A binder for this site has to cover exposed hydrophobic side chains while also satisfying the polar groups between them. The target is a DNA-binding protein, and its strands and loops present a tryptophan, a valine and an isoleucine among glutamines, serines, an arginine and open backbone groups.

Target sequence: MDVKVGRTYRAKRPAESGGLVNDRTVQWIGSVGQVQYDGPAVRRGSRYPIVSRAAFEAWADRDVTDELPTGEYQDWADYRASQPSA

Starting minibinder, 90 residues: QKKKKSLTLEQLQELVKKEFPEEYQELAKSVLYMLEYYVGIGKRITAKDVFEEDRKNMAKIYAEKVGPEKAKKLAKKIFKFLKRKLKEAQ

Predicted complex (target, then binder):
């Protein structure tokens, strides 16, 4: 999987956080392969989570950047309604 | 006092380059860029920007490359050095 700064990724098993899909937007990537991200599950006022590239890729399903409203995360209800079995 | 209370990224890079052997340099580079990211590009870094939580996270990530014991050792030495130098600048 190609992990890029500024791109937003969806989990293999999407979940709700604060009424939004728990997508992750990559903030930066370090030289030892670390990935730092933001997203609805990141608590305000805390430092942004940093995980290994392997851990991020194990969590991520696909790049959803172009599927999202500009500067926003998807509403959980809209996500649920968009699924084939919904 | 007339001395600065902080150091630039470039000053810290030079200190790390001089202080540590090659095996530390990859992790040290990542630590310094992490600090720049949190503080802001072009802004000065202080001792208060150096957190134990970040040390633990960086060690955990680097353990995938060199094993947990070596990663912990390298991260501890780098973070201890950075915090000491930043406190000396204050």
């Amino acid at each position: 999987m190609d992990v890029k700064v500024g791109r937003t990724y969806r989990a293999k098993r999407p979940a709700e956080s604060g009424g939004l899909v728990n997508d992750r937007t990559v903030q930066w990537i370090g030289s030892v392969g670390q990935v730092q991200y933001d997203g609805p599950a990141v608590r305000r006022g805390s430092r942004y989570p940093i995980v290994s590239r392997a851990a991020f890729e194990a969590w991520a399903d696909r790049d959803v950047t172009d599927e999202l409203p500009t500067g926003e995360y998807q509403d959980w209800a809209d996500y649920r309604a968009s699924q084939p079995s919904a | 006092q007339k001395k600065k209370k902080s150091l630039t990224l470039e000053q810290l890079q030079e200190l790390v380059k001089k202080e540590f052997p090659e095996e530390y340099q990859e992790l040290a580079k990542s630590v310094l860029y992490m600090l720049e990211y949190y503080v802001g590009i072009g802004k000065r870094i202080t001792a208060k920007d150096v957190f134990e939580e970040d040390r633990k996270n960086m060690a955990k990530i680097y353990a995938e490359k060199v094993g947990p014991e070596k990663a912990k050792k390298l991260a501890k030495k780098i973070f201890k050095f950075l915090k000491r130098k930043l406190k000396e600048a204050q």

All structures and changes in binding described here are computed predictions, with no measurement to confirm them. Each mutant is made from the baseline, the best design so far, and compared with it. Mutations are always in the binder, which meets the target mainly through helices 2 and 3.

E64Q vs. the baseline: predicted weaker. In the starting design, E64 on helix 3 hydrogen bonds to the target's S52. A neutral amide may be a poorer partner for that hydroxyl than a carboxylate, but the mutant has no reliable pose in which to check this. The starting design stays.

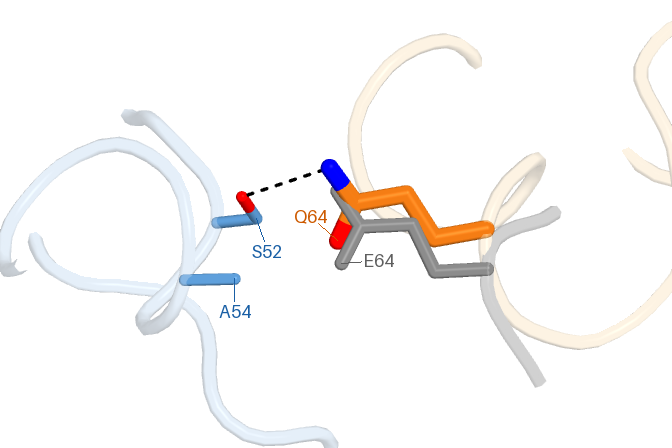
E64Q beside target S52 and A54, with the old side chain in gray, the new one in orange and target residues in blue. The close-ups each come from a single predicted structure, whose polar contacts are dashed; the text goes by what most predictions agree on, which may be fewer bonds.

Predicted binding after K5G+S30D+Y38D: greatly improved. On helix 2, D30 keeps the serine's hydrogen bonds to target S31 and Q34, gives up target V32, and packs against target W28, G30 and S31. D38 loses the tyrosine's contacts with target Q36 and I50, but still lies against target R47 and bonds to the backbone of target Y48. Loop position 5 has no lasting contact before or after.

Nearby, binder Y33 gains contact with target W28 as binder M34 loses it, and binder Y37 now bonds to the backbone of target Q27. Carboxylates plausibly suit both the hydrogen bond donors around position 30 and the arginine near position 38, though this mutant cannot divide the credit. All three mutations enter the baseline.

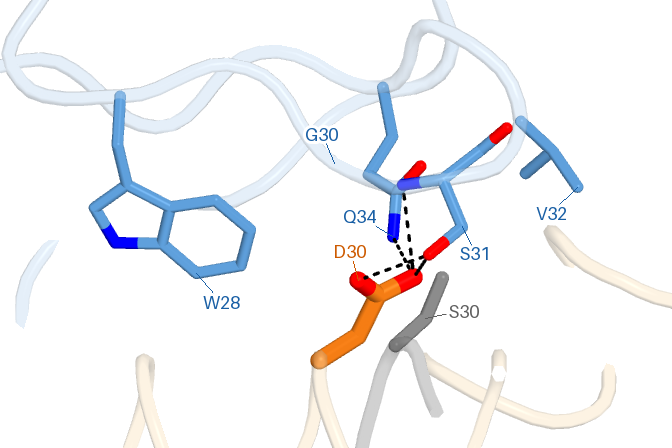
S30D with target W28, G30, S31, V32 and Q34.

The F51Y+E53Q+N57W mutant, set against the baseline, is predicted to be a far weaker binder. Binder F51 rests on target R47, binder E53 grazes it, and binder N57 hydrogen bonds to the backbone of target I50. A bulky indole is unlikely to preserve that bond, but the mutant cannot be placed with confidence and any of its changes could be responsible. None is kept.

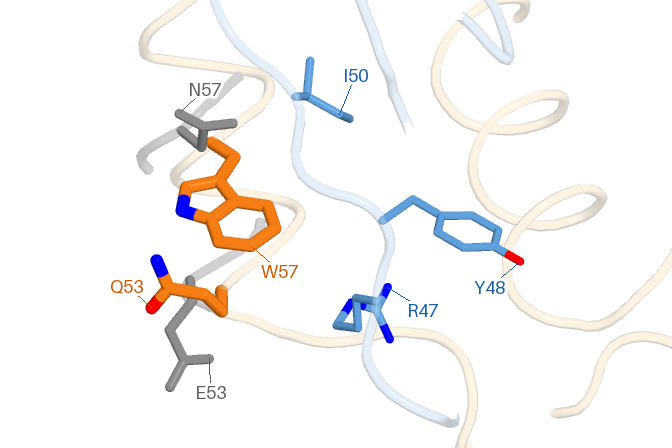
N57W and E53Q with target R47, Y48 and I50.

For the binder carrying Y33K, modelled association with the target is favored over the baseline. Both side chains pack against target W28 from helix 2. Lysine can lay its flexible methylene chain along an indole and may fit more easily than a second aromatic ring, although the contacts alone do not explain the gain. K33 is carried forward.

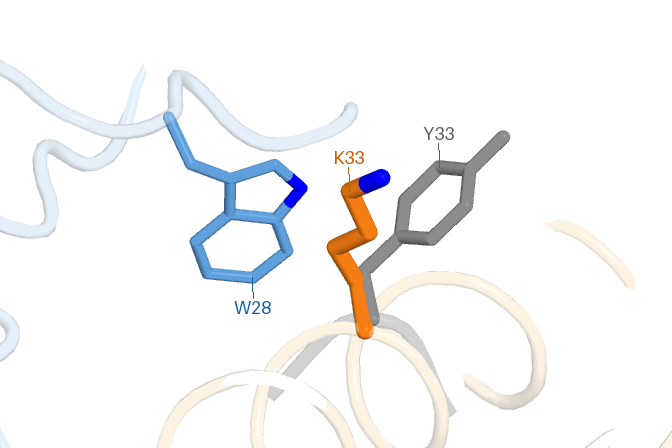
Y33K beside target W28.

Next is D30N+F51Y, which is predicted to reduce binding sharply. Asparagine keeps the shape of D30 but removes the charge facing target S31 and Q34, while tyrosine adds a hydroxyl to the ring beside target R47. No dependable pose emerges, and the two effects cannot be separated. The baseline stands.

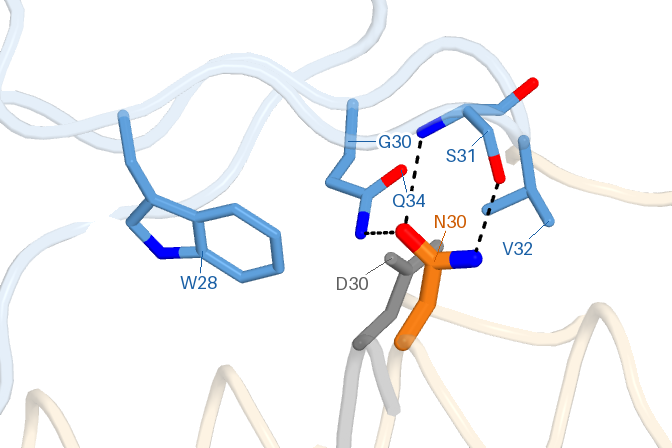
D30N with target W28, G30, S31, V32 and Q34.

K33Y+M58H+Y62R vs. the baseline: predicted far weaker. This restores the less favored tyrosine beside target W28, replaces a methionine that skims target W28 and Q34, and puts a charge where binder Y62 covers target V32. Arginine seems a poor match for valine, but the new contacts are uncertain. The mutant is dropped.

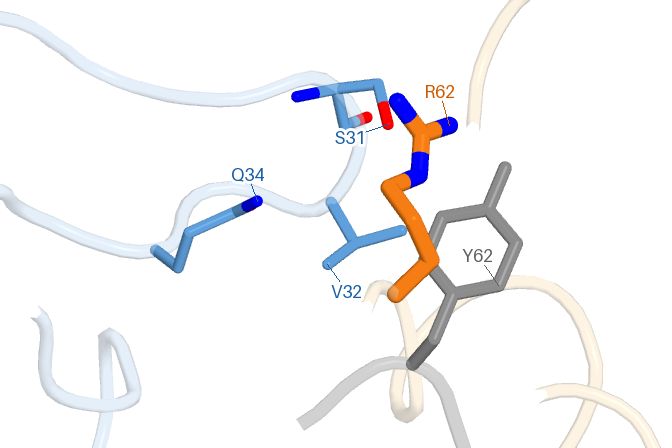
Y62R, laid onto the earlier design's pose, with target S31, V32 and Q34.

Computed binding after D30S+D38Y+E53D: greatly reduced. Both helix 2 aspartates revert to their starting residues, and the acid at the edge of target R47 shortens. The resulting pose is unreliable, but the loss agrees with the earlier gain when those aspartates arrived. Both are retained.

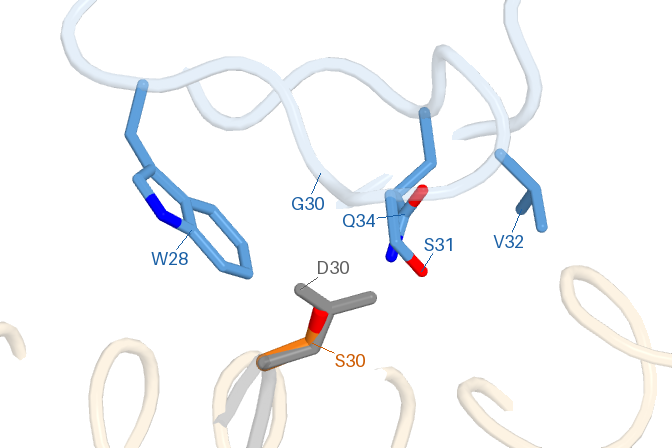
D30S, laid onto the earlier design's pose, with target W28, G30, S31, V32 and Q34.

The E26K+F51Y+D54Y mutant is expected to bind much more weakly than the baseline. It reverses a charge next to target S31 and alters two partners of target R47, including binder D54, whose salt bridge tyrosine cannot reproduce. Losing that ion pair is a plausible cause, though it is not isolated and no firm pose supports it. The mutations are discarded.

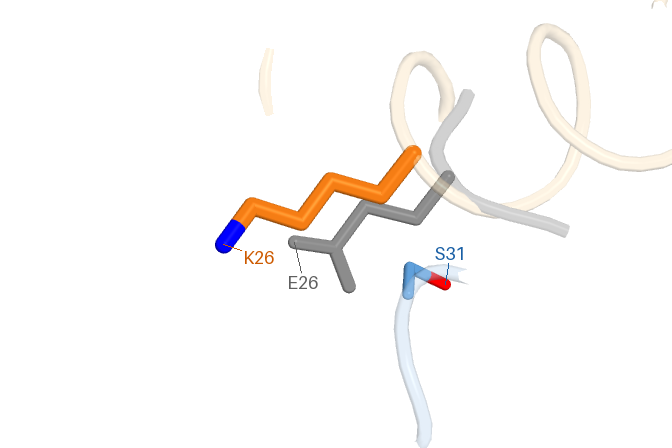
E26K beside target S31.

With K65E, predicted association is on par with the baseline. Lysine and glutamate both rest against target V32 from helix 3. Since opposite charges serve about equally, the contact probably depends on the methylene groups they share. K65 stays.

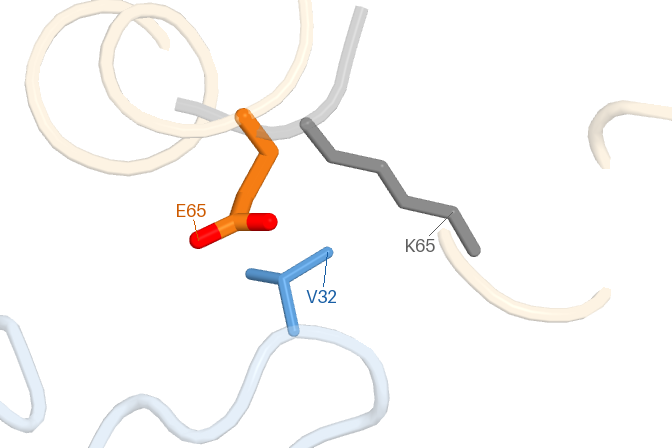
K65E beside target V32.

For K33R+D54A, the prediction is a large loss of binding. Arginine preserves the positive charge beside target W28, whereas alanine removes the carboxylate that pairs with target R47. Suspicion again falls on the salt bridge, but the mutant's placement is unresolved and the larger arginine may contribute. Neither mutation is kept.

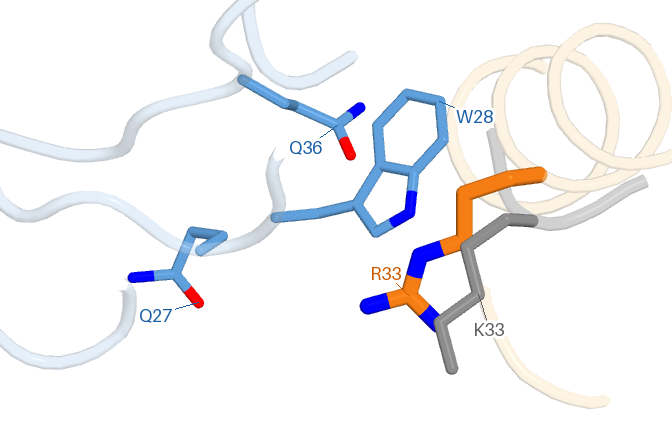
K33R with target Q27, W28 and Q36.

D30V+L32I+D38L vs. the baseline: computed to be far weaker. Binder L32 has no consistent target contact, but the aspartates hydrogen bond to target S31, Q34 and the Y48 backbone. Hydrocarbon side chains cannot make such bonds and could leave those groups unsatisfied. The mutant has no trustworthy pose and is set aside.

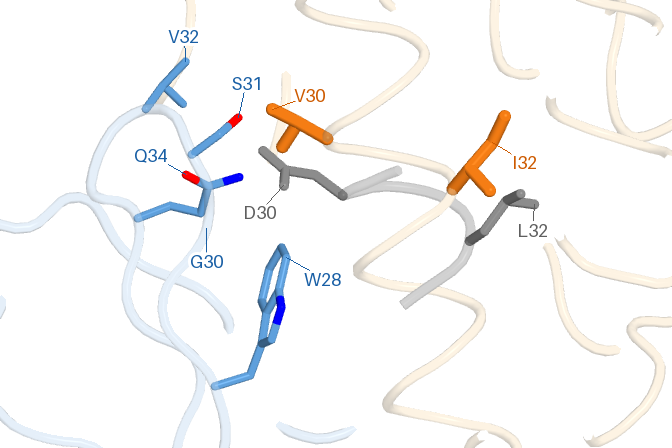
D30V and L32I with target W28, G30, S31, V32 and Q34.

Modelled binding after N57Q: greatly reduced. Glutamine still makes the asparagine's hydrogen bond to the backbone of target I50, so the contacts do not account for the loss. One possibility is that the extra methylene makes the same bond more costly to hold. N57 stays.

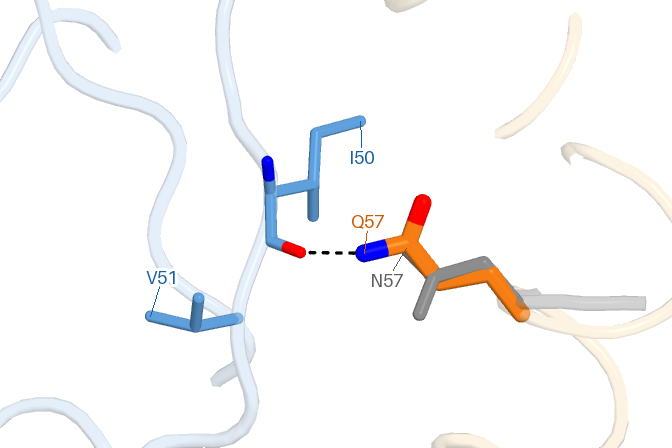
N57Q with target I50 and V51.

The D30S mutant, set against the baseline, is a far weaker binder in the prediction. This isolates position 30, where aspartate nestles against target W28, G30 and S31 and bonds to target S31 and Q34. Serine makes similar bonds in the starting design, yet here gives no convincing pose. The carboxylate's charge or reach therefore appears to matter, and D30 is retained.

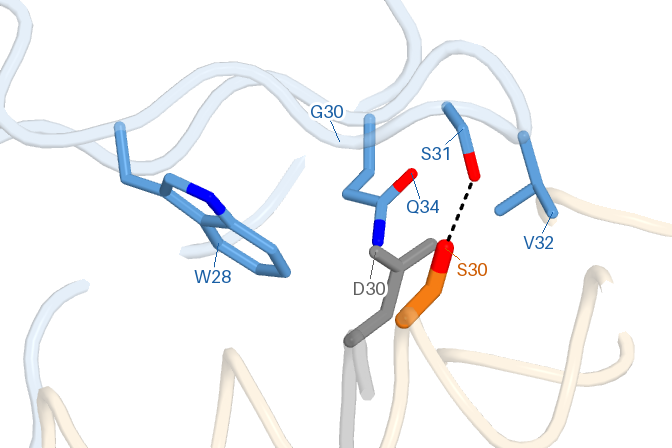
D30S with target W28, G30, S31, V32 and Q34.

For the binder carrying I41K+Y62W, predicted association is favored over the baseline. Loop position 41 has no stable target contact with either residue. W62 only brushes target V32, against which the tyrosine packs, and binder E26 loses its contact with target S31. These changes do not explain the gain, and neither mutation can be credited alone. Both join the baseline.

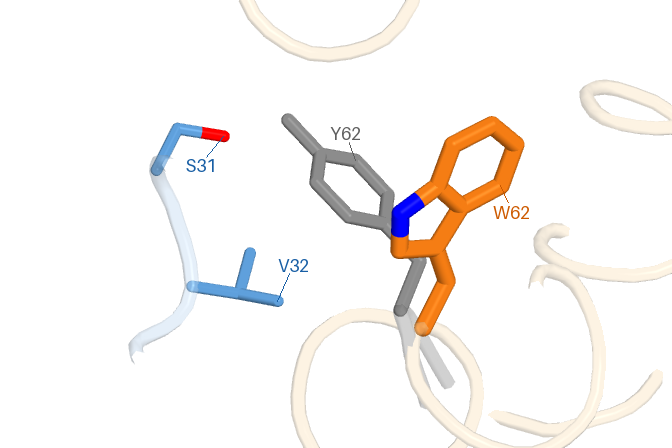
Y62W with target S31 and V32.

Turning to Y37F, the prediction is much reduced binding. The ring still packs against target Q27, W28 and Q36, but the hydrogen bond to the target's Q27 backbone and the contact with target Y48 disappear. A bond gained between binder E64 and target S52 does not compensate. The hydroxyl seems to anchor the ring, and Y37 stays.

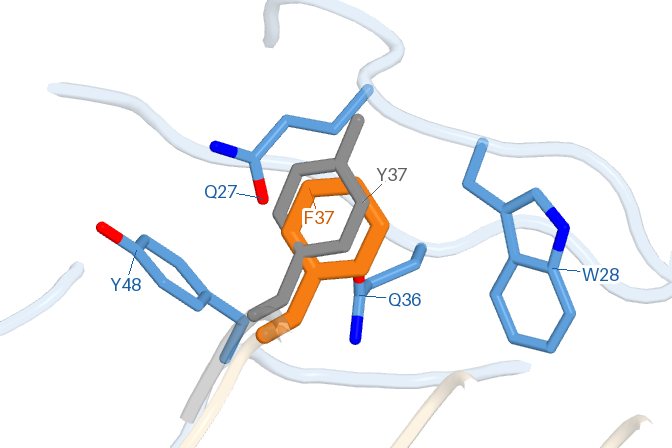
Y37F with target Q27, W28, Q36 and Y48.

K33V vs. the baseline: predicted equivalent. Valine packs against target W28 as lysine does. This suggests that aliphatic contact is enough here, and that lysine's advantage over tyrosine need not come from its charge. The baseline keeps K33.

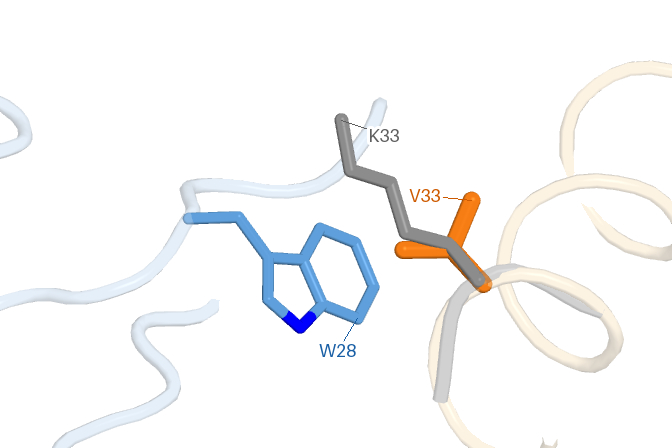
K33V beside target W28.

Expected binding after Y37R+I61A+W62Y: greatly reduced. The mutant replaces the hydrogen bonding ring at position 37, trims an isoleucine that covers target Q34, I50 and V51, and restores tyrosine near target V32. Each could cost something, and with no settled pose their shares are unknown. The baseline is unchanged.

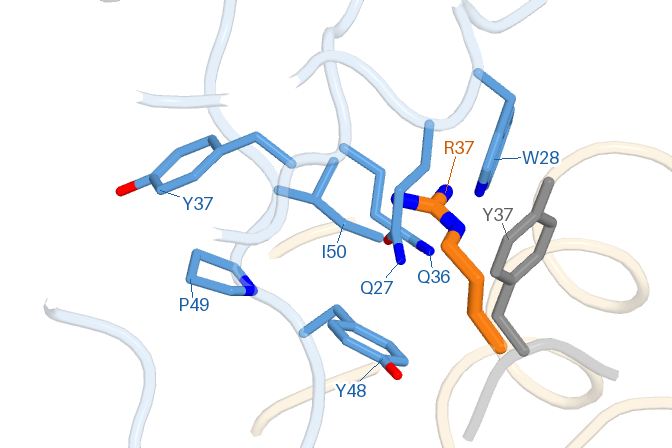
Binder mutation Y37R, laid onto the earlier design's pose, with the target's Q27, W28, Q36, Y37, Y48, P49 and I50.

The best design overall carries K5G+S30D+Y33K+Y38D+I41K+Y62W. It has a confidently modelled interface and is predicted to bind far better than the start.

Final sequence: QKKKGSLTLEQLQELVKKEFPEEYQELAKDVLKMLEYDVGKGKRITAKDVFEEDRKNMAKIWAEKVGPEKAKKLAKKIFKFLKRKLKEAQ

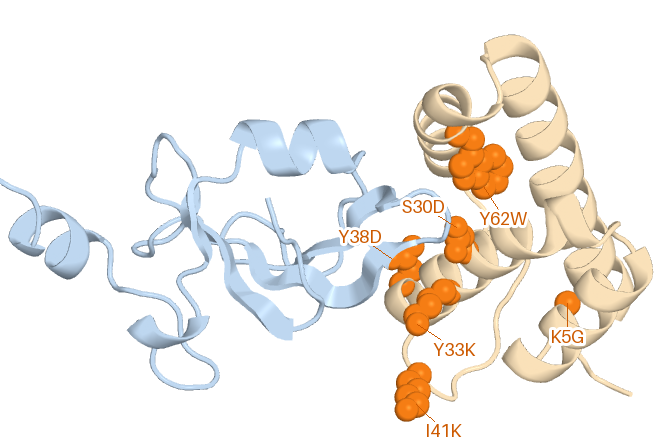
The final complex, with the target in pale blue, the binder in pale orange and side chains that differ from the start as orange spheres.

The predictions favor a binder that places specific polar groups against this target's exposed backbone. Single mutations support aspartate at position 30 for target S31 and Q34, tyrosine at 37 for the target's Q27 backbone, and asparagine at 57 for its I50 backbone. Even conservative replacements at 37 and 57 are best avoided. Around target R47, the favored binder residues are D38, F51 and D54, although that evidence comes only from combined mutations.

Nonpolar packing completes the modelled interface, with binder M34 and I61 covering target I50. Position 33 favors lysine or valine against target W28, with tyrosine less suitable, and position 65 accepts either charge against target V32. Those two positions offer room for variation, whereas every mutant that removes an acid from binder position 30, 38 or 54 is predicted to bind far more weakly.